The target is an ANTAR domain-containing protein from Mycobacteriaceae, possibly just one domain of it, and the binder is an antibody Fv with a heavy chain (HC) and a light chain (LC). Every structure here is a model, and every binding outcome is a prediction drawn from such models, not a measurement.

Target sequence: MWPASWTNGYQNAPAQHLDQARTLHLAEGTLMALLRCRDRAAMDDLVEGARSACLSPYAVAAALVSVIAGDSAPDSQDPAHVLVRQRWGALLGL

Starting design: VH: EVQLLESGGGLVQPGGSLRLSCAASGFTFSSYAMSWVRQAPGKGLEWVSAISTSGSRTYYADSVKGRFTISRDNSKNTLYLQMNSLRAEDTAVYYCAKDGEGTEGFDFWGQGTLVTVSS VL: DIQMTQSPSSLSASVGDRVTITCRASQSIYDFLNWYQQKPGKAPKLLIYAADRLQSGVPSRFSGSGSGTDFTLTISSLQPEDFATYYCQQMYKYPLTFGQGTKVEIK

Modelled complex:
Amino acid sequence: MWPASWTNGYQNAPAQHLDQARTLHLAEGTLMALLRCRDRAAMDDLVEGARSACLSPYAVAAALVSVIAGDSAPDSQDPAHVLVRQRWGALLGL
Amino acid sequence: EVQLLESGGGLVQPGGSLRLSCAASGFTFSSYAMSWVRQAPGKGLEWVSAISTSGSRTYYADSVKGRFTISRDNSKNTLYLQMNSLRAEDTAVYYCAKDGEGTEGFDFWGQGTLVTVSS
Amino acid sequence: DIQMTQSPSSLSASVGDRVTITCRASQSIYDFLNWYQQKPGKAPKLLIYAADRLQSGVPSRFSGSGSGTDFTLTISSLQPEDFATYYCQQMYKYPLTFGQGTKVEIK
Repeated sequence: MWPASWTNGYQNAPAQHLDQARTLHLAEGTLMALLRCRDRAAMDDLVEGARSACLSPYAVAAALVSVIAGDSAPDSQDPAHVLVRQRWGALLGL
Repeated sequence: EVQLLESGGGLVQPGGSLRLSCAASGFTFSSYAMSWVRQAPGKGLEWVSAISTSGSRTYYADSVKGRFTISRDNSKNTLYLQMNSLRAEDTAVYYCAKDGEGTEGFDFWGQGTLVTVSS
Repeated sequence: DIQMTQSPSSLSASVGDRVTITCRASQSIYDFLNWYQQKPGKAPKLLIYAADRLQSGVPSRFSGSGSGTDFTLTISSLQPEDFATYYCQQMYKYPLTFGQGTKVEIK
């Protein structure tokens, strides 16, 4: 399902921006499930985590998706991966 | 009540240094990222720098990178901006700004402190 | 860096008018867009966040819309206290950036 921002900017957005929006929404849906909350509260938590560490929402979303997919090393020192494990690791069973 | 109180502004010659402080009260300072935002006389807002809750990560606008250093002391509820190698274009009112909750922007701002860089 | 461009740079309006200010990002910022109001000699005040969310205590005559690259701030019925400069700001990616501002003046 595409948010209005995706369809509204489709002609002017490079393909990587469309992939970034997909990643943001995958992370949002993951947090909705983990936190048992609605989409706004999930996005708020994603962004609050990102802002607390001065990271972009996309970097944190990509890290979250990578961690849940099993694509990241448990001891990764990438700041977004560290944040994901610190903030949501207990909920993820890590 | 949330309060942010900037200090340390003044008149300085080009090449000089100043250290700005922002005293925070009325909220858990260590739980929020903080920023400095400046405004040259008669001009718009320019984001200058941000610092994470712990101070472990910092970011700078290209115009100040290498000359300015943001820091915080969470035990004193104080945000700092060390400004070195000051230039005329650094003349501005400097605001301390608090990140809001979640997706909120800067929800509280100080009154600003004026920095004038002039011969 | 993401450039934010506001239109118009200034406008003149009468009390009761509907005022529309636009903001365009140089790349998609999704809905990570804030609007601020600033009166002379004062610090900015957050009005709208996440493109269309009204900050607590802000009158309902203010509304925001848009996503991606194109955003709009609307004042449905301009009041005397609304004569100010308005700034958009992206909070998606560092460095954070503001639009150049739109000054709303009395006609």

Numbering runs sequentially along each chain, without an antibody numbering scheme. The starting design sits across several target helices and the short loop from Cys54 to Ser56. HC CDR-H2 lies against the target's Ser52 to Leu55, while CDR-H3 faces the helix carrying Asp44, Val47, Glu48 and Arg51. LC CDR-L1 reaches the target's helix from His17 to Leu24, CDR-L2 approaches Arg40, and CDR-L3 spans Gln20, Arg51, Cys54, Pro57 and Tyr58. This design begins as the current lead, and each step mutates whichever design leads at the time.

We open with LC Y94L in CDR-L3, where the tyrosine rests against the target's Cys54. Should we expect this mutation to boost binding? No, expect a steep decline. The model cannot place the variant on the target with confidence, so there are no new contacts to read. Leucine is hydrophobic but shorter and branched, and it may fail to cover the cysteine as a broad, flat ring does.

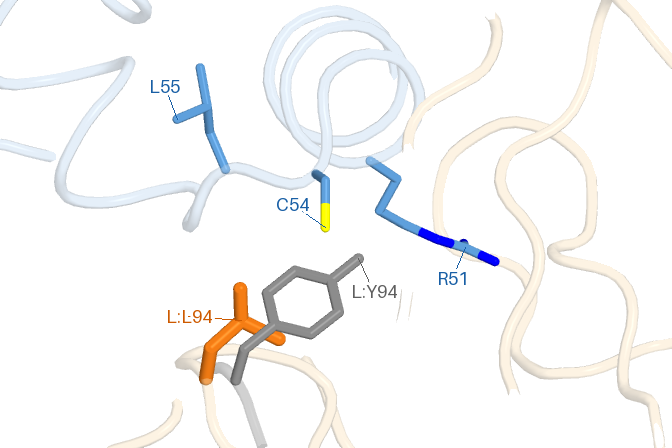
LC Y94L is shown near target Arg51, Cys54 and Leu55, with the old side chain gray, the new one orange and target residues blue, as in all the close-ups. Dashes in these pictures mark polar contacts in a single prediction; a bond that most other predictions lack is treated as absent in the text.

HC Thr53, in CDR-H2, lies against the target's Ser52, and their backbones share a hydrogen bond. Would T53S disrupt binding in the model? Yes, predicted binding suffers, and no dependable pose emerges. Serine keeps the hydroxyl and could make the same backbone bond, so the missing methyl group is the likely cause. It may add packing or help hold the loop in shape.

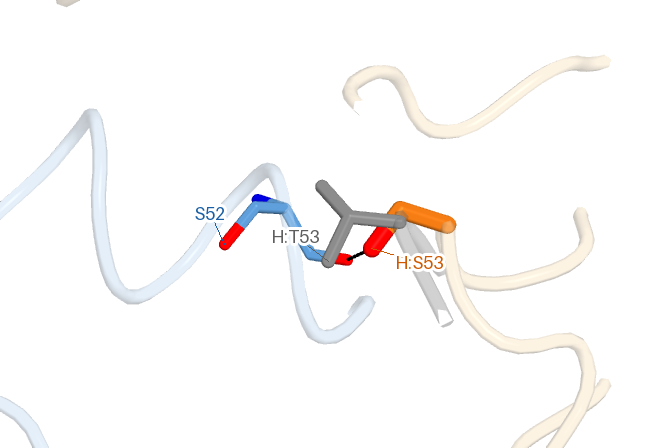
HC T53S is shown beside target Ser52.

Also in CDR-H2, HC Ala50 only grazes the target's Cys54. Is predicted binding preserved, improved or reduced following A50F? It is greatly reduced, and the variant's placement is uncertain. A light contact need not mean there is space to fill. The phenyl ring probably crowds either the target's loop or the binder residues that surround it.

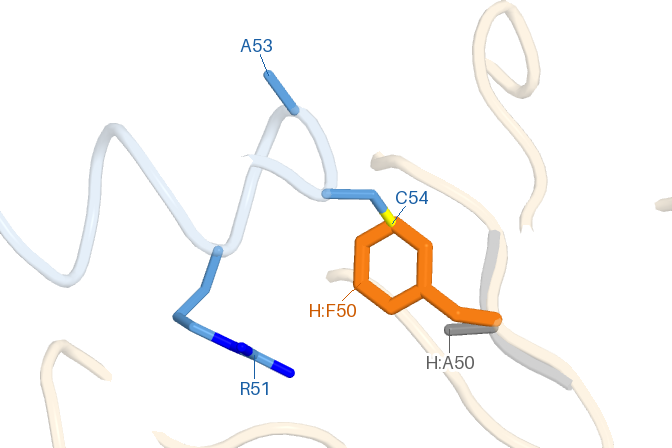
HC A50F is overlaid on the earlier design's pose, near target Arg51, Ala53 and Cys54.

LC Tyr92, in CDR-L3, hydrogen bonds to the target's Gln20 and leans on Pro57 and Tyr58. Could Y92F cost the binder some of its modeled grip? Yes, the predicted grip loosens, and the model settles on no reliable arrangement. Phenylalanine retains the ring and drops only the hydroxyl, which suggests that the bond to Gln20 is worth keeping.

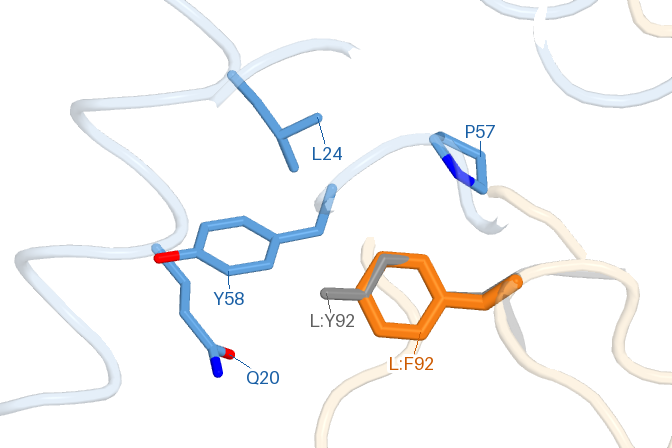
LC Y92F is shown with target Gln20, Leu24, Pro57 and Tyr58.

We return to HC Thr53, with its packing and backbone bond to the target's Ser52. Does the T53L variant retain less predicted affinity than the current lead? Yes, far less, and its position on the target is unresolved. Leucine adds bulk while giving up both the hydroxyl and the branch next to the backbone. Taken with the serine result, this points to a snug site suited to threonine's particular shape.

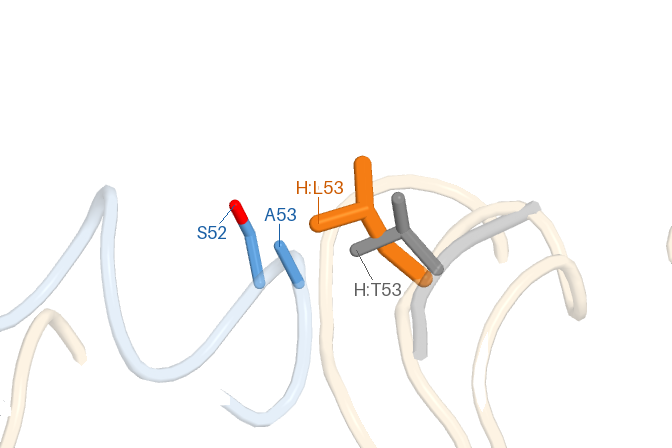
HC T53L is superposed on the earlier design's pose, beside target Ser52 and Ala53.

LC Y94H puts a different ring in place of the tyrosine that covers the target's Cys54. Does it make the modeled association less stable? Yes, the association is predicted to be much less stable, with no trustworthy pose. Histidine is flat but smaller and more polar. Since leucine also fares badly, neither a ring nor hydrophobicity alone seems sufficient, and tyrosine's full size may be what counts.

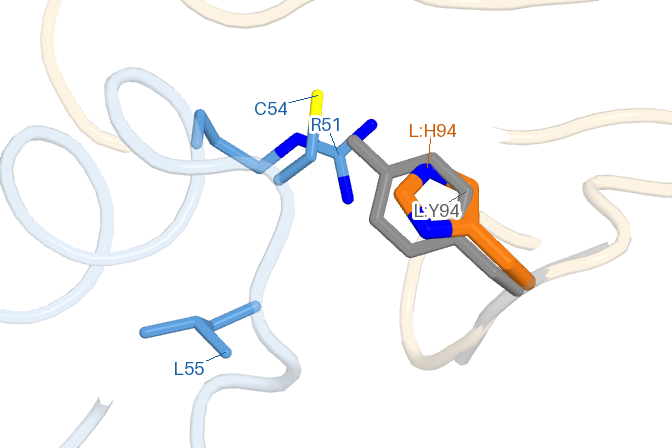
LC Y94H is laid onto the earlier design's pose, near target Arg51, Cys54 and Leu55.

LC Leu96, further along CDR-L3, has no consistent contact with the target. Should we expect L96A to boost binding? No, expect a decline. The model gives no convincing complex, and lost target contacts cannot explain that. This position usually lies where the two antibody chains meet, so trimming it may leave a gap that unsettles the neighboring loops.

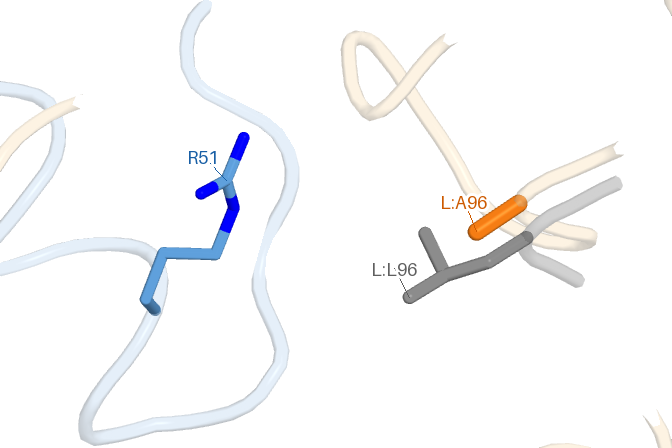
LC L96A is shown near target Arg51.

HC Arg57, in CDR-H2, hydrogen bonds to the backbone of the target's Ala53 and lies along Ala53, Leu55 and Pro79. Would R57F disrupt binding in the model? Yes, predicted binding is severely disrupted, and the variant cannot be positioned reliably. Those nonpolar neighbors might seem to suit phenylalanine, but its side chain cannot donate a hydrogen bond. Arginine probably works by combining a flexible stalk for packing with a polar tip.

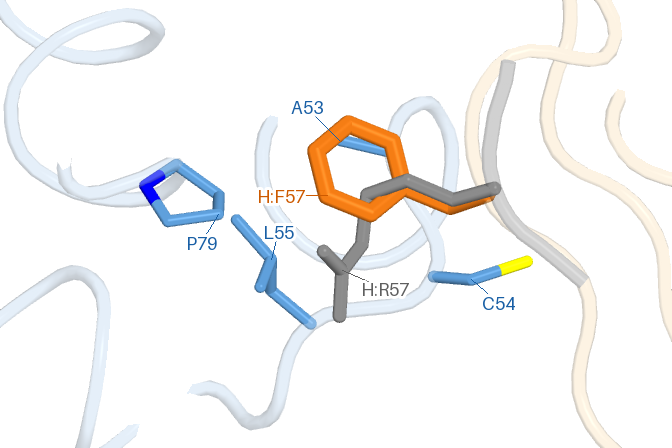
HC R57F is overlaid on the earlier design's pose, with target Ala53, Cys54, Leu55 and Pro79.

In CDR-H3, HC Thr103 hydrogen bonds to the target's Asp44 and touches both Asp44 and Val47. Is predicted binding preserved, improved or reduced following T103R? It is greatly improved, and this variant becomes the current lead.

The arginine gives up threonine's hydrogen bond but packs along the target's Met43, Asp44 and Val47, and the backbones of HC Arg103 and Gly105 both gain hydrogen bonds to the target's Arg51. LC Gln27 loses touch with the target's His17, and LC Phe32 with Met43. The gain plausibly comes from arginine spreading over the helix surface while CDR-H3 settles around Arg51. Positive charge near Asp44 may help, although this model shows no salt bridge between them.

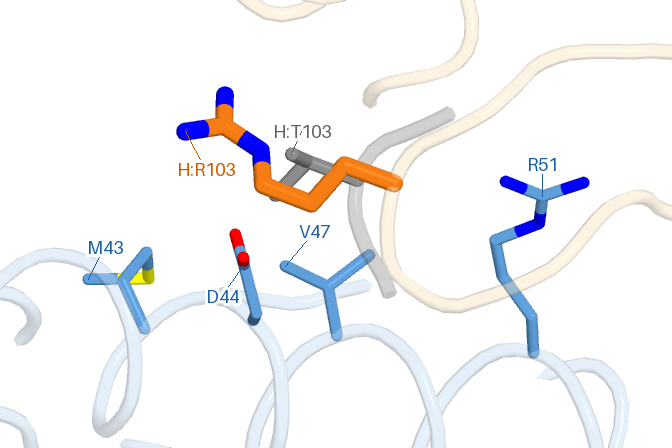
HC T103R is shown against target Met43, Asp44, Val47 and Arg51.

HC R103K now exchanges that arginine, with its contacts to the target's Met43, Asp44, Val47 and Arg51, for the other long basic residue. Could this cost the binder some of its modeled grip? Yes, the predicted grip loosens sharply. Lysine still meets Met43 and Val47, but the Asp44 contact goes, as do the backbone bonds from HC positions 103 and 105 to Arg51. LC Tyr92 also leaves the target's Tyr58. Length and charge appear insufficient without arginine's broad, flat guanidinium group.

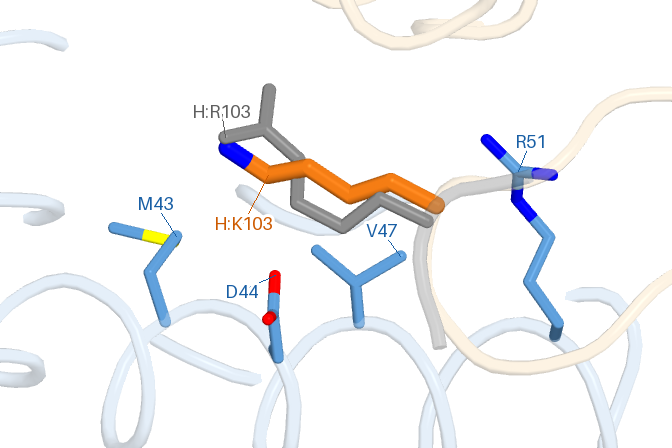
HC R103K is shown with target Met43, Asp44, Val47 and Arg51.

Over in CDR-L1, LC Tyr30 of the current lead rests on the target's Gln20, Ala21 and Leu24 and hydrogen bonds to the Ala21 backbone. Does the Y30H variant retain less predicted affinity? Yes, much less. Histidine keeps only the Leu24 contact. Elsewhere, HC Arg103 loses its backbone bond to the target's Arg51, and LC Tyr92 its contact with Tyr58. The shorter side chain probably cannot span this helix and reach its backbone as tyrosine does.

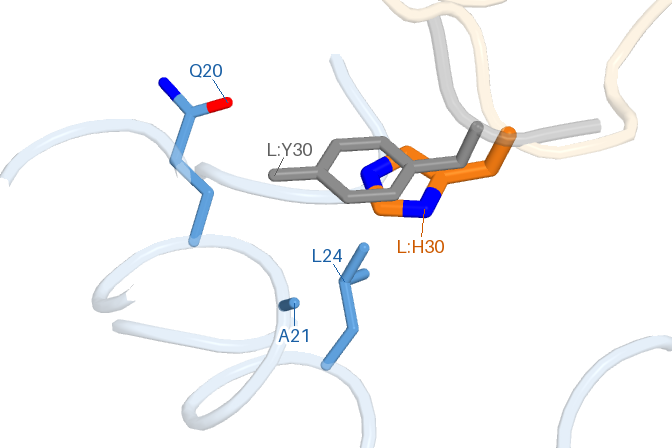
LC Y30H is shown beside target Gln20, Ala21 and Leu24.

HC Gly102, in CDR-H3, now uses its backbone to hydrogen bond to the target's Arg51. Does G102Y make the modeled association less stable? Yes, predicted stability falls a long way, and no well-defined pose remains. Glycine allows tight turns and close approach, so a tyrosine may distort the loop or collide with the facing helix.

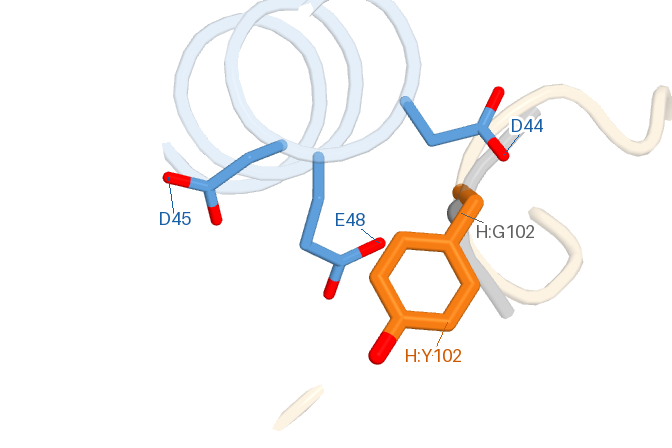
HC G102Y is shown near target Asp44, Asp45 and Glu48.

HC Ala33, in CDR-H1, just brushes the target's Arg51 and Cys54. Should we expect A33P to boost binding? No, expect a decline. Proline packs against the target's Ser52, and two salt bridges appear, from HC Arg103 to the target's Asp44 and from LC Asp52 to its Arg40. However, Arg51 loses its packing with HC Asp99 and its bond to HC Gly105, and LC Tyr92 parts from the target's Tyr58. The rigid proline may disturb the fit around Arg51 by more than the new charge pairs repay.

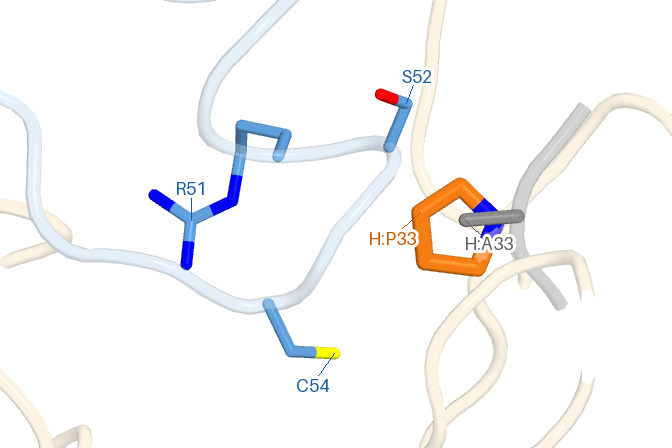
HC A33P is shown with target Arg51, Ser52 and Cys54.

LC L96Y revisits the CDR-L3 leucine that makes no lasting contact with the target. Would it disrupt binding in the model? No, it enhances predicted binding, and the variant becomes the current lead, with HC Arg103 carried along. The tyrosine only skims the target's Arg51, while HC Gly105 loses its bond to that residue and LC Tyr92 stops packing on the target's Pro57 and Tyr58. These contacts do not explain the gain. Since alanine does worse than leucine and tyrosine better, extra bulk may support the loops from beneath.

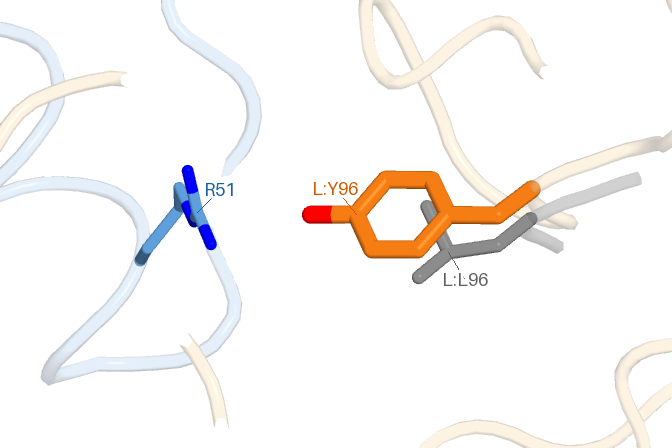
LC L96Y is shown near target Arg51.

HC Asp99, in CDR-H3, packs against the target's Arg51 and forms a salt bridge with it. Is predicted binding preserved, improved or reduced following D99Q? It is reduced. Glutamine makes only glancing contact with Arg51, and the salt bridge is gone. A longer, neutral amide is evidently a poor substitute, most likely because this arginine wants a negative partner.

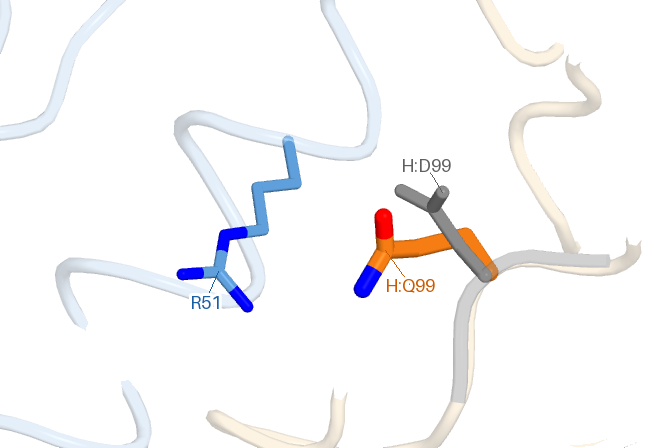
HC D99Q is shown beside target Arg51.

LC Tyr94 of the current lead covers the target's Cys54 and Leu55. Could Y94D cost the binder some of its modeled grip? Yes, the predicted grip loosens greatly. Aspartate scarcely reaches the target's Ser56, and the whole binder shifts. HC Tyr59 gains a hydrogen bond to the target's Cys54 backbone, and HC Gly100 one to Arg51. But HC Ser52 leaves the target's Ala53, HC Thr53 loses its hold on the target's Ser52, and HC Arg103 comes close to the like-charged Arg40. As with leucine and histidine, removing the large aromatic cover from this loop is the likely problem.

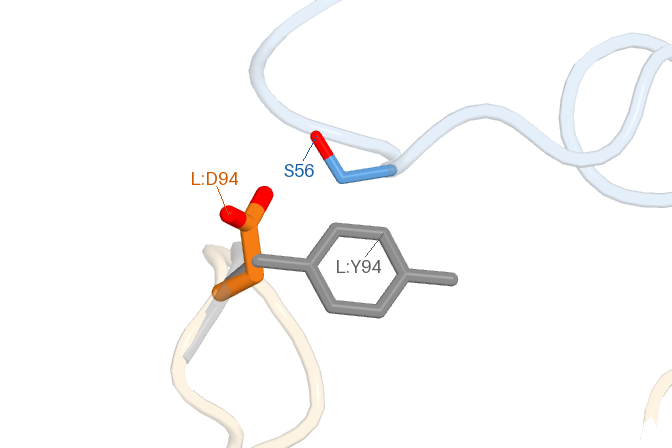
LC Y94D is shown near target Ser56, with the old binder laid onto the new pose.

The best design overall carries HC T103R and LC L96Y. It is predicted to bind far better than the start, though its modeled interface is only moderately confident.

Final design: VH: EVQLLESGGGLVQPGGSLRLSCAASGFTFSSYAMSWVRQAPGKGLEWVSAISTSGSRTYYADSVKGRFTISRDNSKNTLYLQMNSLRAEDTAVYYCAKDGEGREGFDFWGQGTLVTVSS VL: DIQMTQSPSSLSASVGDRVTITCRASQSIYDFLNWYQQKPGKAPKLLIYAADRLQSGVPSRFSGSGSGTDFTLTISSLQPEDFATYYCQQMYKYPYTFGQGTKVEIK

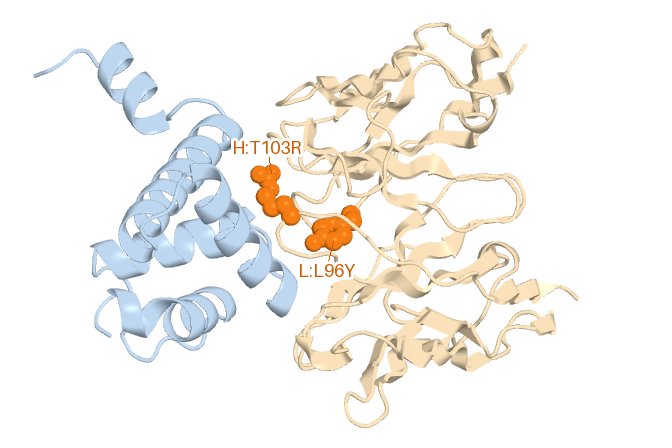
The whole final complex is shown with the target pale blue, the binder pale orange and the side chains that differ from the start as orange spheres.

So what does this target want? Along its Met43 to Arg51 helix, the predictions favor arginine at HC 103 lying over Met43, Asp44 and Val47, aspartate at HC 99 pairing with Arg51, and glycine at HC 102. The CDR-H3 backbone also bonds to Arg51, through HC Glu104 in the final model. Around the target's Ser52 to Leu55, they favor threonine at HC 53, arginine at HC 57 and tyrosine at LC 94. Tyrosines at LC 30 and 92 supply hydrogen bonds to the target's His17 to Leu24 helix, and another at LC 96 is favored despite little direct contact.

The predictions argue against bulky replacements at HC 50, 53 and 102, proline at HC 33, loss of the charge at HC 99, and smaller side chains at LC 30, 94 and 96. They also caution against trusting close chemical relatives, since lysine for HC Arg103, serine for HC Thr53 and phenylalanine for LC Tyr92 each lower predicted binding.